# Side-chain replacements in a minibinder against an HPr domain-containing protein

The target was an HPr domain-containing protein from Eubacteriales, possibly a single domain of it, and the binder was a 79-residue miniprotein with four helices.

Target sequence: MLKKDVFFRTMSDIQNFNKIAFRCDYDVDLQQGKYLVDAKSIMGIFSMDVGKPLVLVLHTEEEEELLKFQDYFKEEIEG

Starting binder sequence: SLSPEQVRQFGAFYEALAVLKKAIDTASEDELVRRLMKIHEKHGVEVSEADTRRIVQFAQANSDYYKRMLSEYLAMQAQ

The two are predicted to dock like this:
Amino acid sequence: MLKKDVFFRTMSDIQNFNKIAFRCDYDVDLQQGKYLVDAKSIMGIFSMDVGKPLVLVLHTEEEEELLKFQDYFKEEIEG
Amino acid sequence: SLSPEQVRQFGAFYEALAVLKKAIDTASEDELVRRLMKIHEKHGVEVSEADTRRIVQFAQANSDYYKRMLSEYLAMQAQ
């Protein structure tokens, strides 16, 4: 499984993230604290505090799959 | 463009949010779970009762946040 911290800045980010997750042929989850939700379910995503960082979990060994979600990565500001 | 399955998911989602906005402060957790399960069934969307209950619990505990989020999302879709 691959994990990466993500952050959604707008509702449009959430909708586009969900569309990408839906096309994956493996399971995609979002984790926040003790909660784990199916990222392919738009209703599931909105059951979390989407104004705060989340952990993206991809059920695949293909590290390149993370790049599909790079627009949502929680990143430090480049110096 | 959305797949037919995604169209059904978003249809169920918007109807579920409308129910939550109207009844979140007055209906019991069990009543809301039952209503959301029926909405998803009507749209041909599979959801688990456990996930649905988590959504209802979050929405009831955070009702002002949830109502604002719904209003923002619906405004985006009216474009």

The site was largely helical. It combined the hydrophobic target residues M11, F22, I42, M43 and F46 with polar ones such as S12, Q15 and S47, and extended to nearby loops and a strand carrying Y35. All structures were computed, and each statement about binding is a prediction drawn from a modeled interface, not a measurement.

Each variant was built from and compared with the incumbent, the best design up to that point. Below, residues belong to the binder unless marked as the target's.

## 1. E5S/R54P/Y66R

In the starting design, E5 in helix 1 grazed target F22, R54 in helix 3 lay against target Y35, and Y66 in helix 4 hydrogen-bonded to the backbone of target F46. The variant ranked worse and was set aside. It could not be placed reliably on the target. Proline may have distorted helix 3, or arginine may have suited the surface poorly, but the effects were not separable.

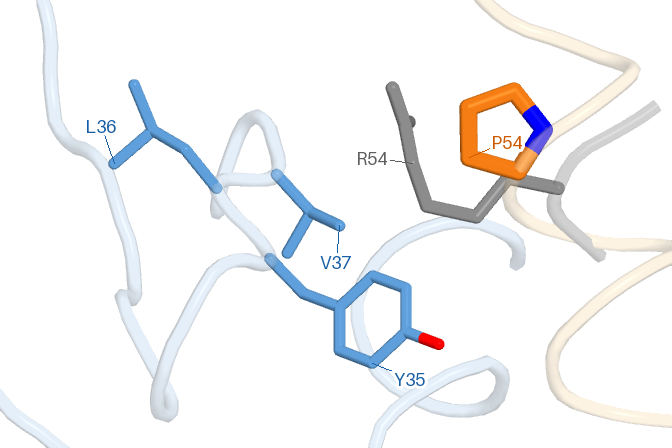
R54P near target Y35, L36 and V37, with the old side chain in gray, the new one in orange and target residues in blue. In every panel, a dashed line is a polar contact in that particular model; only those that persist from model to model count as bonds in the text.

## 2. L70I

L70, in helix 4, had no consistent contact with the target. With isoleucine there, the design was predicted to bind far better and became the incumbent. I70 made no consistent contact either, but helix 1 gained a hydrogen bond from Q9 to the backbone of target K40, while F10 reached target K19 and L17 reached target F46. The effect was probably indirect, with the β-branched side chain adjusting how the helices fitted together.

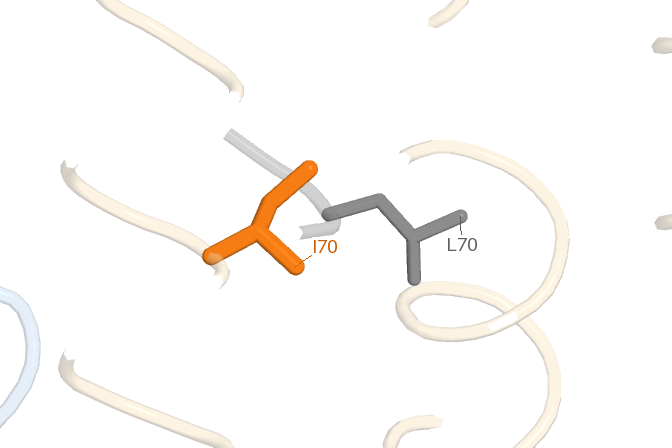
L70I, with no target residue near enough to be drawn.

## 3. Q6F/Q9L/F10T/F13V

All four positions lay in helix 1. Q6 touched target F22, and Q9 hydrogen-bonded to the backbone of target K40 and I42. F10 met target Q15, N18, K19 and I42, while F13 covered target M11, I42, M43 and F46. The combination was computed to be highly unfavorable and was dropped.

The binder shifted on the site. F6 met target K19 and F22 and L9 also met target F22, but T10 had no lasting contact and V13 kept only target I42. The added hydrophobic groups apparently could not make up for the original rings and hydrogen bonds.

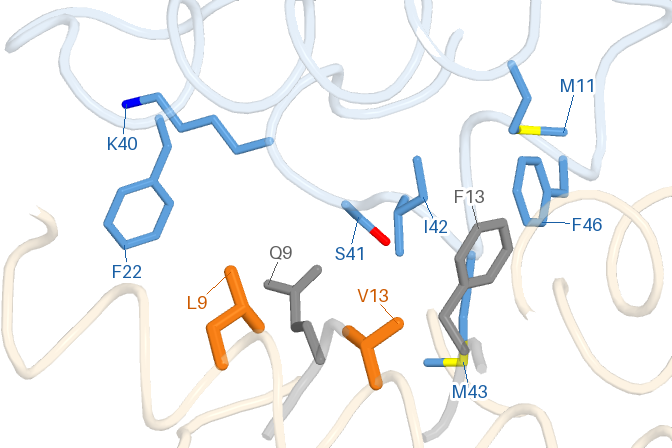
F13V and Q9L with target M11, F22, K40, I42, M43 and F46.

## 4. I55D

I55, in helix 3, rested on target M43, F46 and S47. Aspartate was predicted to be severely damaging, and isoleucine stayed. No dependable binding geometry emerged. A carboxylate is costly to strip of water, and the target's methionine and phenylalanine probably offered little in return.

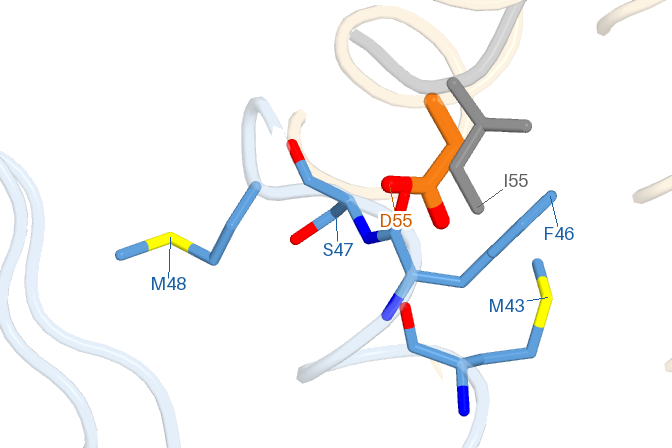
I55D overlaid on the incumbent's pose, with target M43, F46, S47 and M48.

## 5. Q9Y/F10L/A18R/Y73F

Q9 bonded to the target backbone, F10 lay against target Q15, N18, K19 and I42, and A18 in helix 1 had no regular partner. Y73, in helix 4, contacted target M11 and Q15. This variant ranked far worse, leaving the incumbent in place. Its position on the target was uncertain. Losing the Q9 amide or the F10 ring may have contributed, although no single replacement could be blamed.

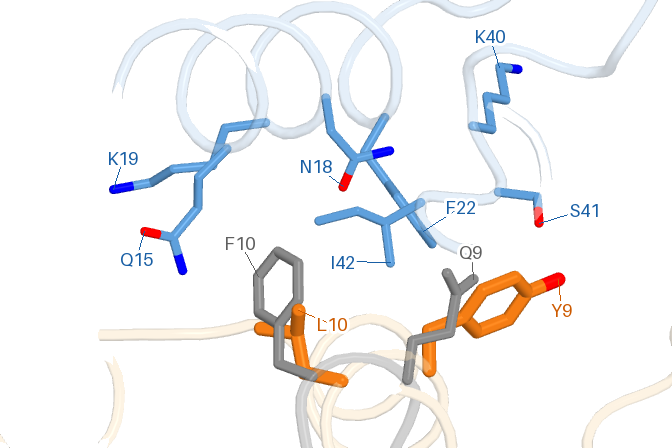
Q9Y and F10L with target Q15, N18, K19, F22, K40 and I42.

## 6. E5I/R54V/Y66F

E5 leaned on target F22 and Y66 on target F46. R54 lay against target Y35 and hydrogen-bonded both to it and to the backbone of target S47. Together the replacements were expected to hurt greatly, and none was kept. The complex was not modeled with confidence. All three removed polar groups, and valine's inability to reproduce the reach and hydrogen bonds of R54 was one plausible cause.

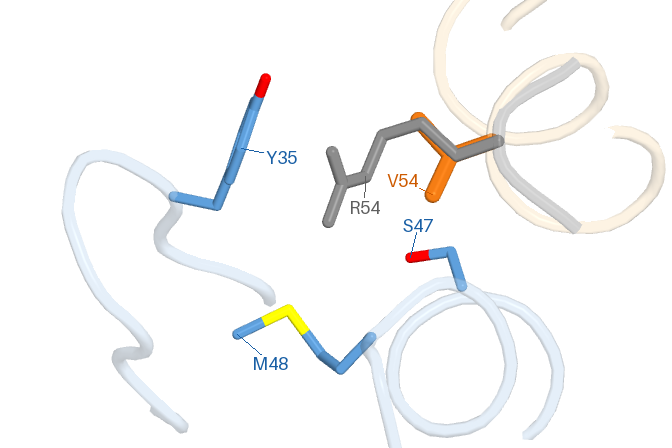
R54V overlaid on the incumbent's pose, with target Y35, S47 and M48.

## 7. Q6G/F10Y/F58I

Q6 touched target F22, F10 contacted target Q15, N18, K19 and I42, and F58 in helix 3 spanned target S47, M48 and D49. The variant was predicted to bind worse and was not adopted.

Y10 retained target Q15 and I42 and added a hydrogen bond to target N18. However, G6 made no stable contact, I58 kept only target D49, and Q9 lost its bond to target K40. The smaller contact surface, perhaps with glycine's tendency to loosen helices, seemed to outweigh the new bond.

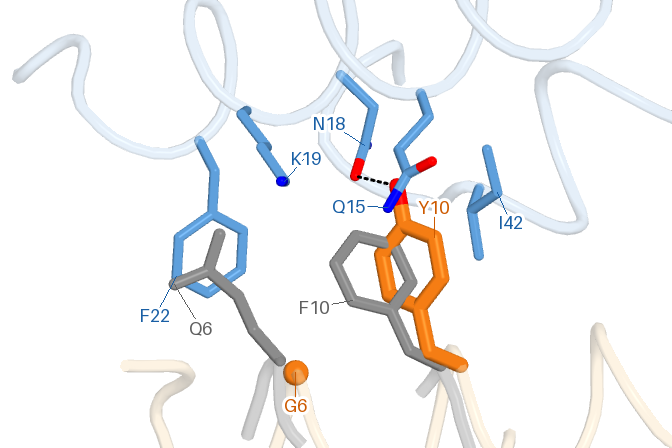
F10Y and Q6G with target Q15, N18, K19, F22 and I42.

## 8. Q6I/R54I/Y66N/Y73H

These positions spanned three helices. Q6 met target F22, R54 engaged target Y35 and S47, Y66 met target F46, and Y73 lay on target M11 and Q15. The set was computed to be strongly unfavorable, so the incumbent stood. With no credible pose, new contacts could not be assigned. Shrinking both tyrosines while removing the arginine probably weakened several parts of the modeled interface at once.

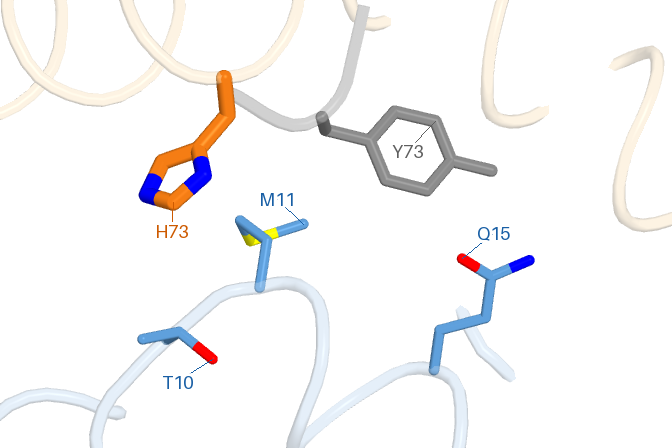
Y73H overlaid on the incumbent's pose, with target T10, M11 and Q15.

## 9. E5V/A16V/V47E/D51K

In helix 1, E5 touched target F22 and A16 had no consistent contact. The loop residue V47 met target M43, and D51 in helix 3 met target S47. The variant ranked better, and all four replacements were carried forward.

V5, E47 and K51 kept their predecessors' partners, while V16 now reached target M43. L17 gained target M11, L20 gained target F46 and Y66 gained target V50, although Q9 lost its backbone hydrogen bonds and F13 lost target M11. Broader hydrophobic coverage was a plausible explanation, but the gain belonged to the set as a whole.

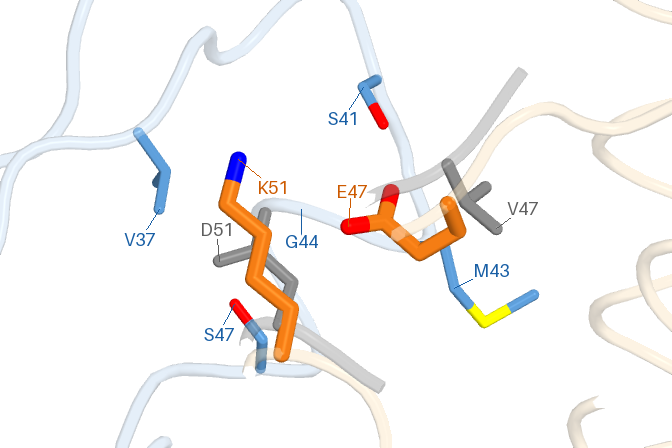
D51K and V47E with target V37, S41, M43, G44 and S47.

## 10. E47V

This replacement restored valine in the loop, where E47 touched target M43. It was predicted to be tolerated, ranking about level with the incumbent, which kept E47. V47 made the same contact, and Q9 regained its bond to the backbone of target I42. The glutamate therefore seemed unnecessary for the preceding gain.

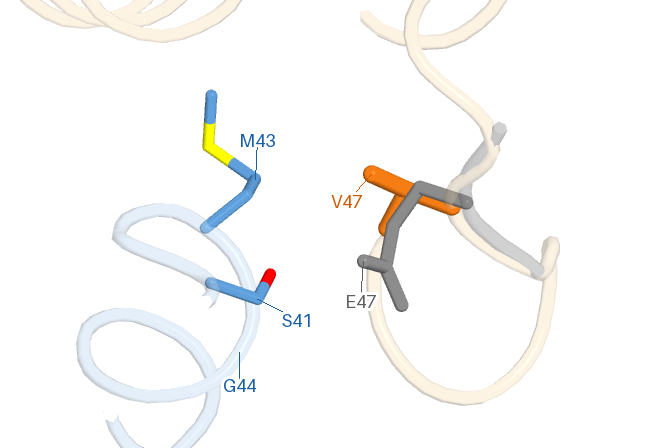
E47V with target S41, M43 and G44.

## 11. F10N/E47V/Y65L

F10 lay against target Q15, N18, K19 and I42, E47 against target M43, and Y65 in helix 4 against target G51. Predicted binding was far worse, and the variant was discarded.

N10 only brushed target I42, L65 scarcely reached target G51, and V47 had no regular contact. V5, L17 and L20 also lost contacts. Since E47V alone had been neutral, the loss of the broadly engaged F10 ring was the likeliest cause, though it was not tested separately.

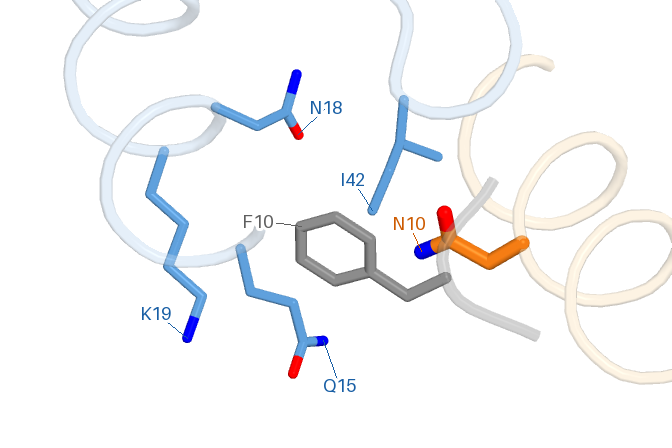
F10N with target Q15, N18, K19 and I42.

## 12. F13V

In the incumbent, F13 sat on target I42 and F46. Valine alone was expected to hurt substantially and was rejected. The model gave no trustworthy placement. Although hydrophobic, valine was probably too short to fill the space that the ring had occupied, and it is also less suited to a helix.

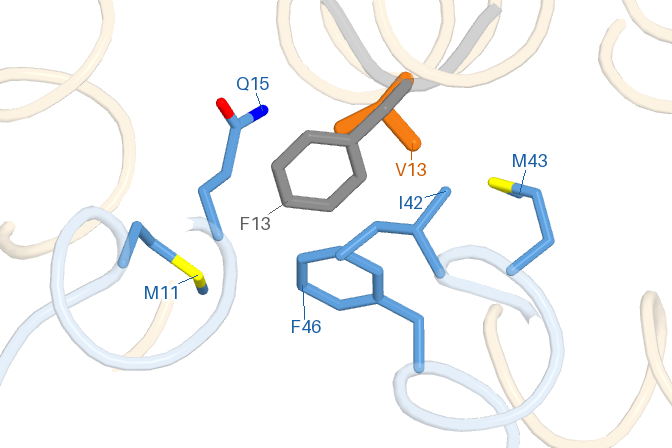
F13V with target M11, Q15, I42, M43 and F46.

## 13. R54V

R54 rested against target Y35 on the strand. The single replacement ranked far worse, so arginine was retained. V54 lost that contact and merely grazed target S47. L17, L20 and E47 lost contacts too, although F13 gained target M43 and M76 gained target S12. Arginine's long chain and flat, charged tip suit an aromatic neighbor, and losing them may have altered how the whole binder sat.

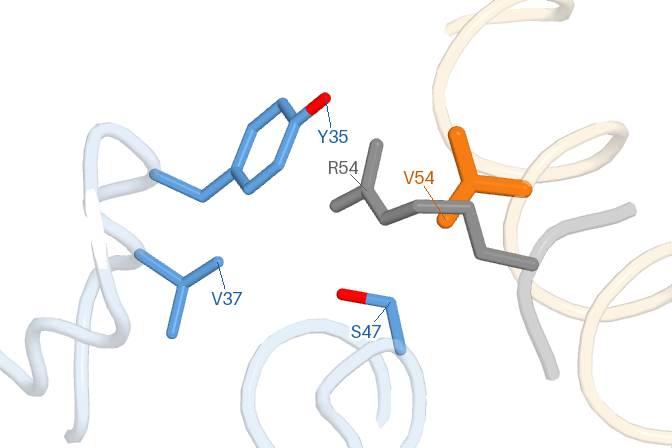
R54V with target Y35, V37 and S47.

## 14. Q9K/F13Y/F58Y/Y73Q

Q9 lightly touched target N18, K40, S41 and I42. F13 met target I42 and F46, F58 spanned target S47 to D49, and Y73 covered target M11, S12 and Q15, hydrogen-bonding to the last. The combination was predicted to be highly damaging and went no further. No reliable pose was obtained. A hydroxyl forced against the hydrophobic patch at position 13, or the loss of the Y73 ring, might have been responsible.

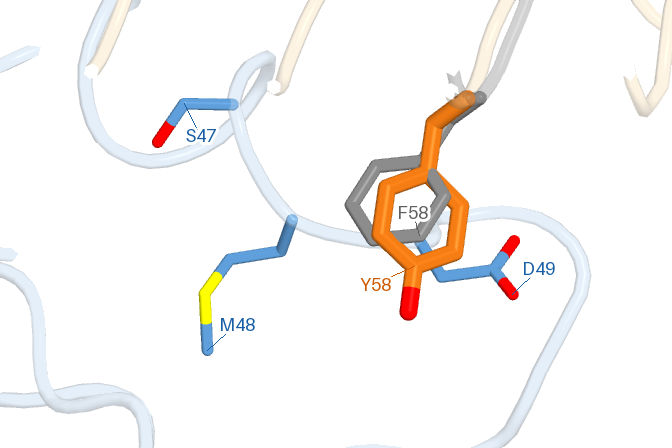
F58Y overlaid on the incumbent's pose, with target S47, M48 and D49.

## 15. S3N/Q6I/F13Q

S3, in the N-terminal loop, and Q6 both touched target F22, while F13 lay on target I42 and F46. The variant was computed to be much less favorable, and the incumbent remained.

The binder moved to a different pose. I6 kept target F22, N3 did not, and F10 lost target Q15 and N18. Q13 met target F22, S41 and I42, hydrogen-bonding to target N18 and the backbone of target I42. These polar contacts apparently did not compensate for removing the ring from target F46.

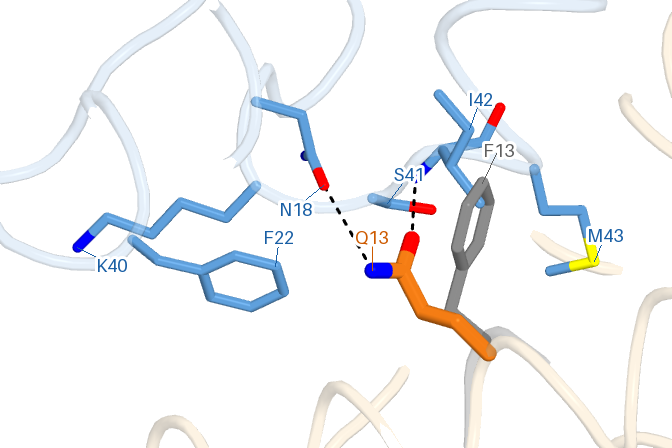
F13Q with the earlier binder overlaid on the new pose, showing target N18, F22, K40, S41, I42 and M43.

## 16. V5E/Y65L/M76E

V5 contacted target F22, Y65 contacted target G51, and M76, near the end of helix 4, only skimmed target S12. The set was predicted to be advantageous and became the incumbent.

E76 hydrogen-bonded to target S12, E5 stayed on target F22, and L65 made only marginal contact with target G51. Q9 recovered its bond to the backbone of target I42, and F13 again reached target M11. Pairing a carboxylate with the serine may have helped, but that replacement was not isolated.

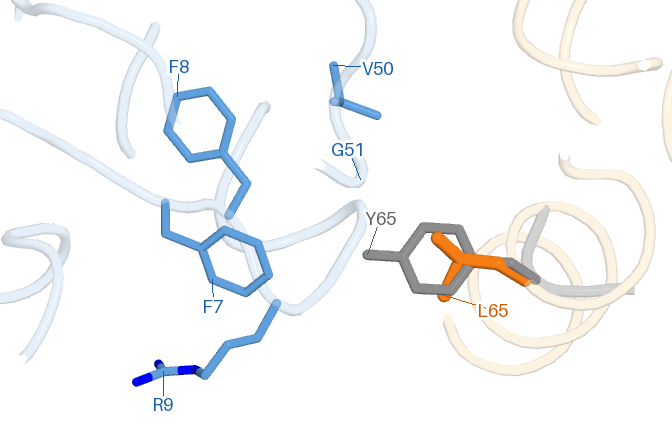
Y65L with target F7, F8, R9, V50 and G51.

## The resulting design

Variant 16 was the best overall, with a confidently modeled interface and far better predicted binding than the start. It carried A16V/V47E/D51K/Y65L/L70I/M76E, position 5 having returned to glutamate.

Final binder sequence: SLSPEQVRQFGAFYEVLAVLKKAIDTASEDELVRRLMKIHEKHGVEESEAKTRRIVQFAQANSDLYKRMISEYLAEQAQ

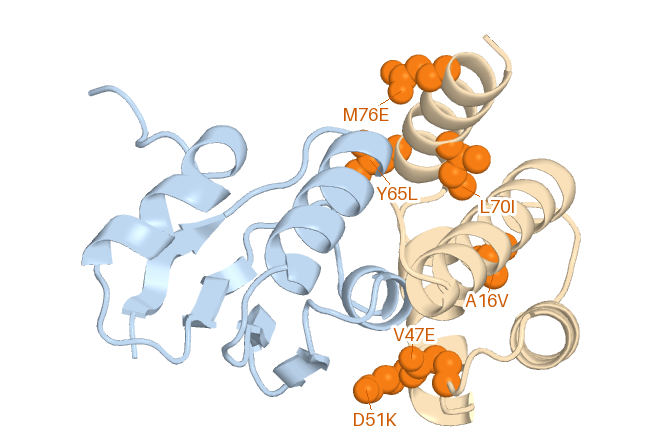
The whole final complex, with the target in pale blue, the binder in pale orange and side chains that differ from the start as orange spheres.

## What the predictions favored

The predictions favored hydrophobic coverage of target M11, I42, M43 and F46. Phenylalanine at binder position 13 and isoleucine at 55 were central, joined by V16, L17 and L20. Beyond that patch, they favored a long arginine at 54 against target Y35, and isoleucine over leucine at 70, which appeared to act indirectly. Single replacements supported the choices at 13, 54, 55 and 70.

Evidence from combined replacements was less specific. It pointed to aromatic rings at 10, 58, 66 and 73, with hydrogen bonds from Q9 to the backbone of target I42, Y73 to target Q15 and E76 to target S12. Position 47 accepted either valine or glutamate. The models argued against placing a negative charge at 55, shortening the side chain at 13 or 54, and trading interface rings for small or polar residues, even where new hydrogen bonds formed.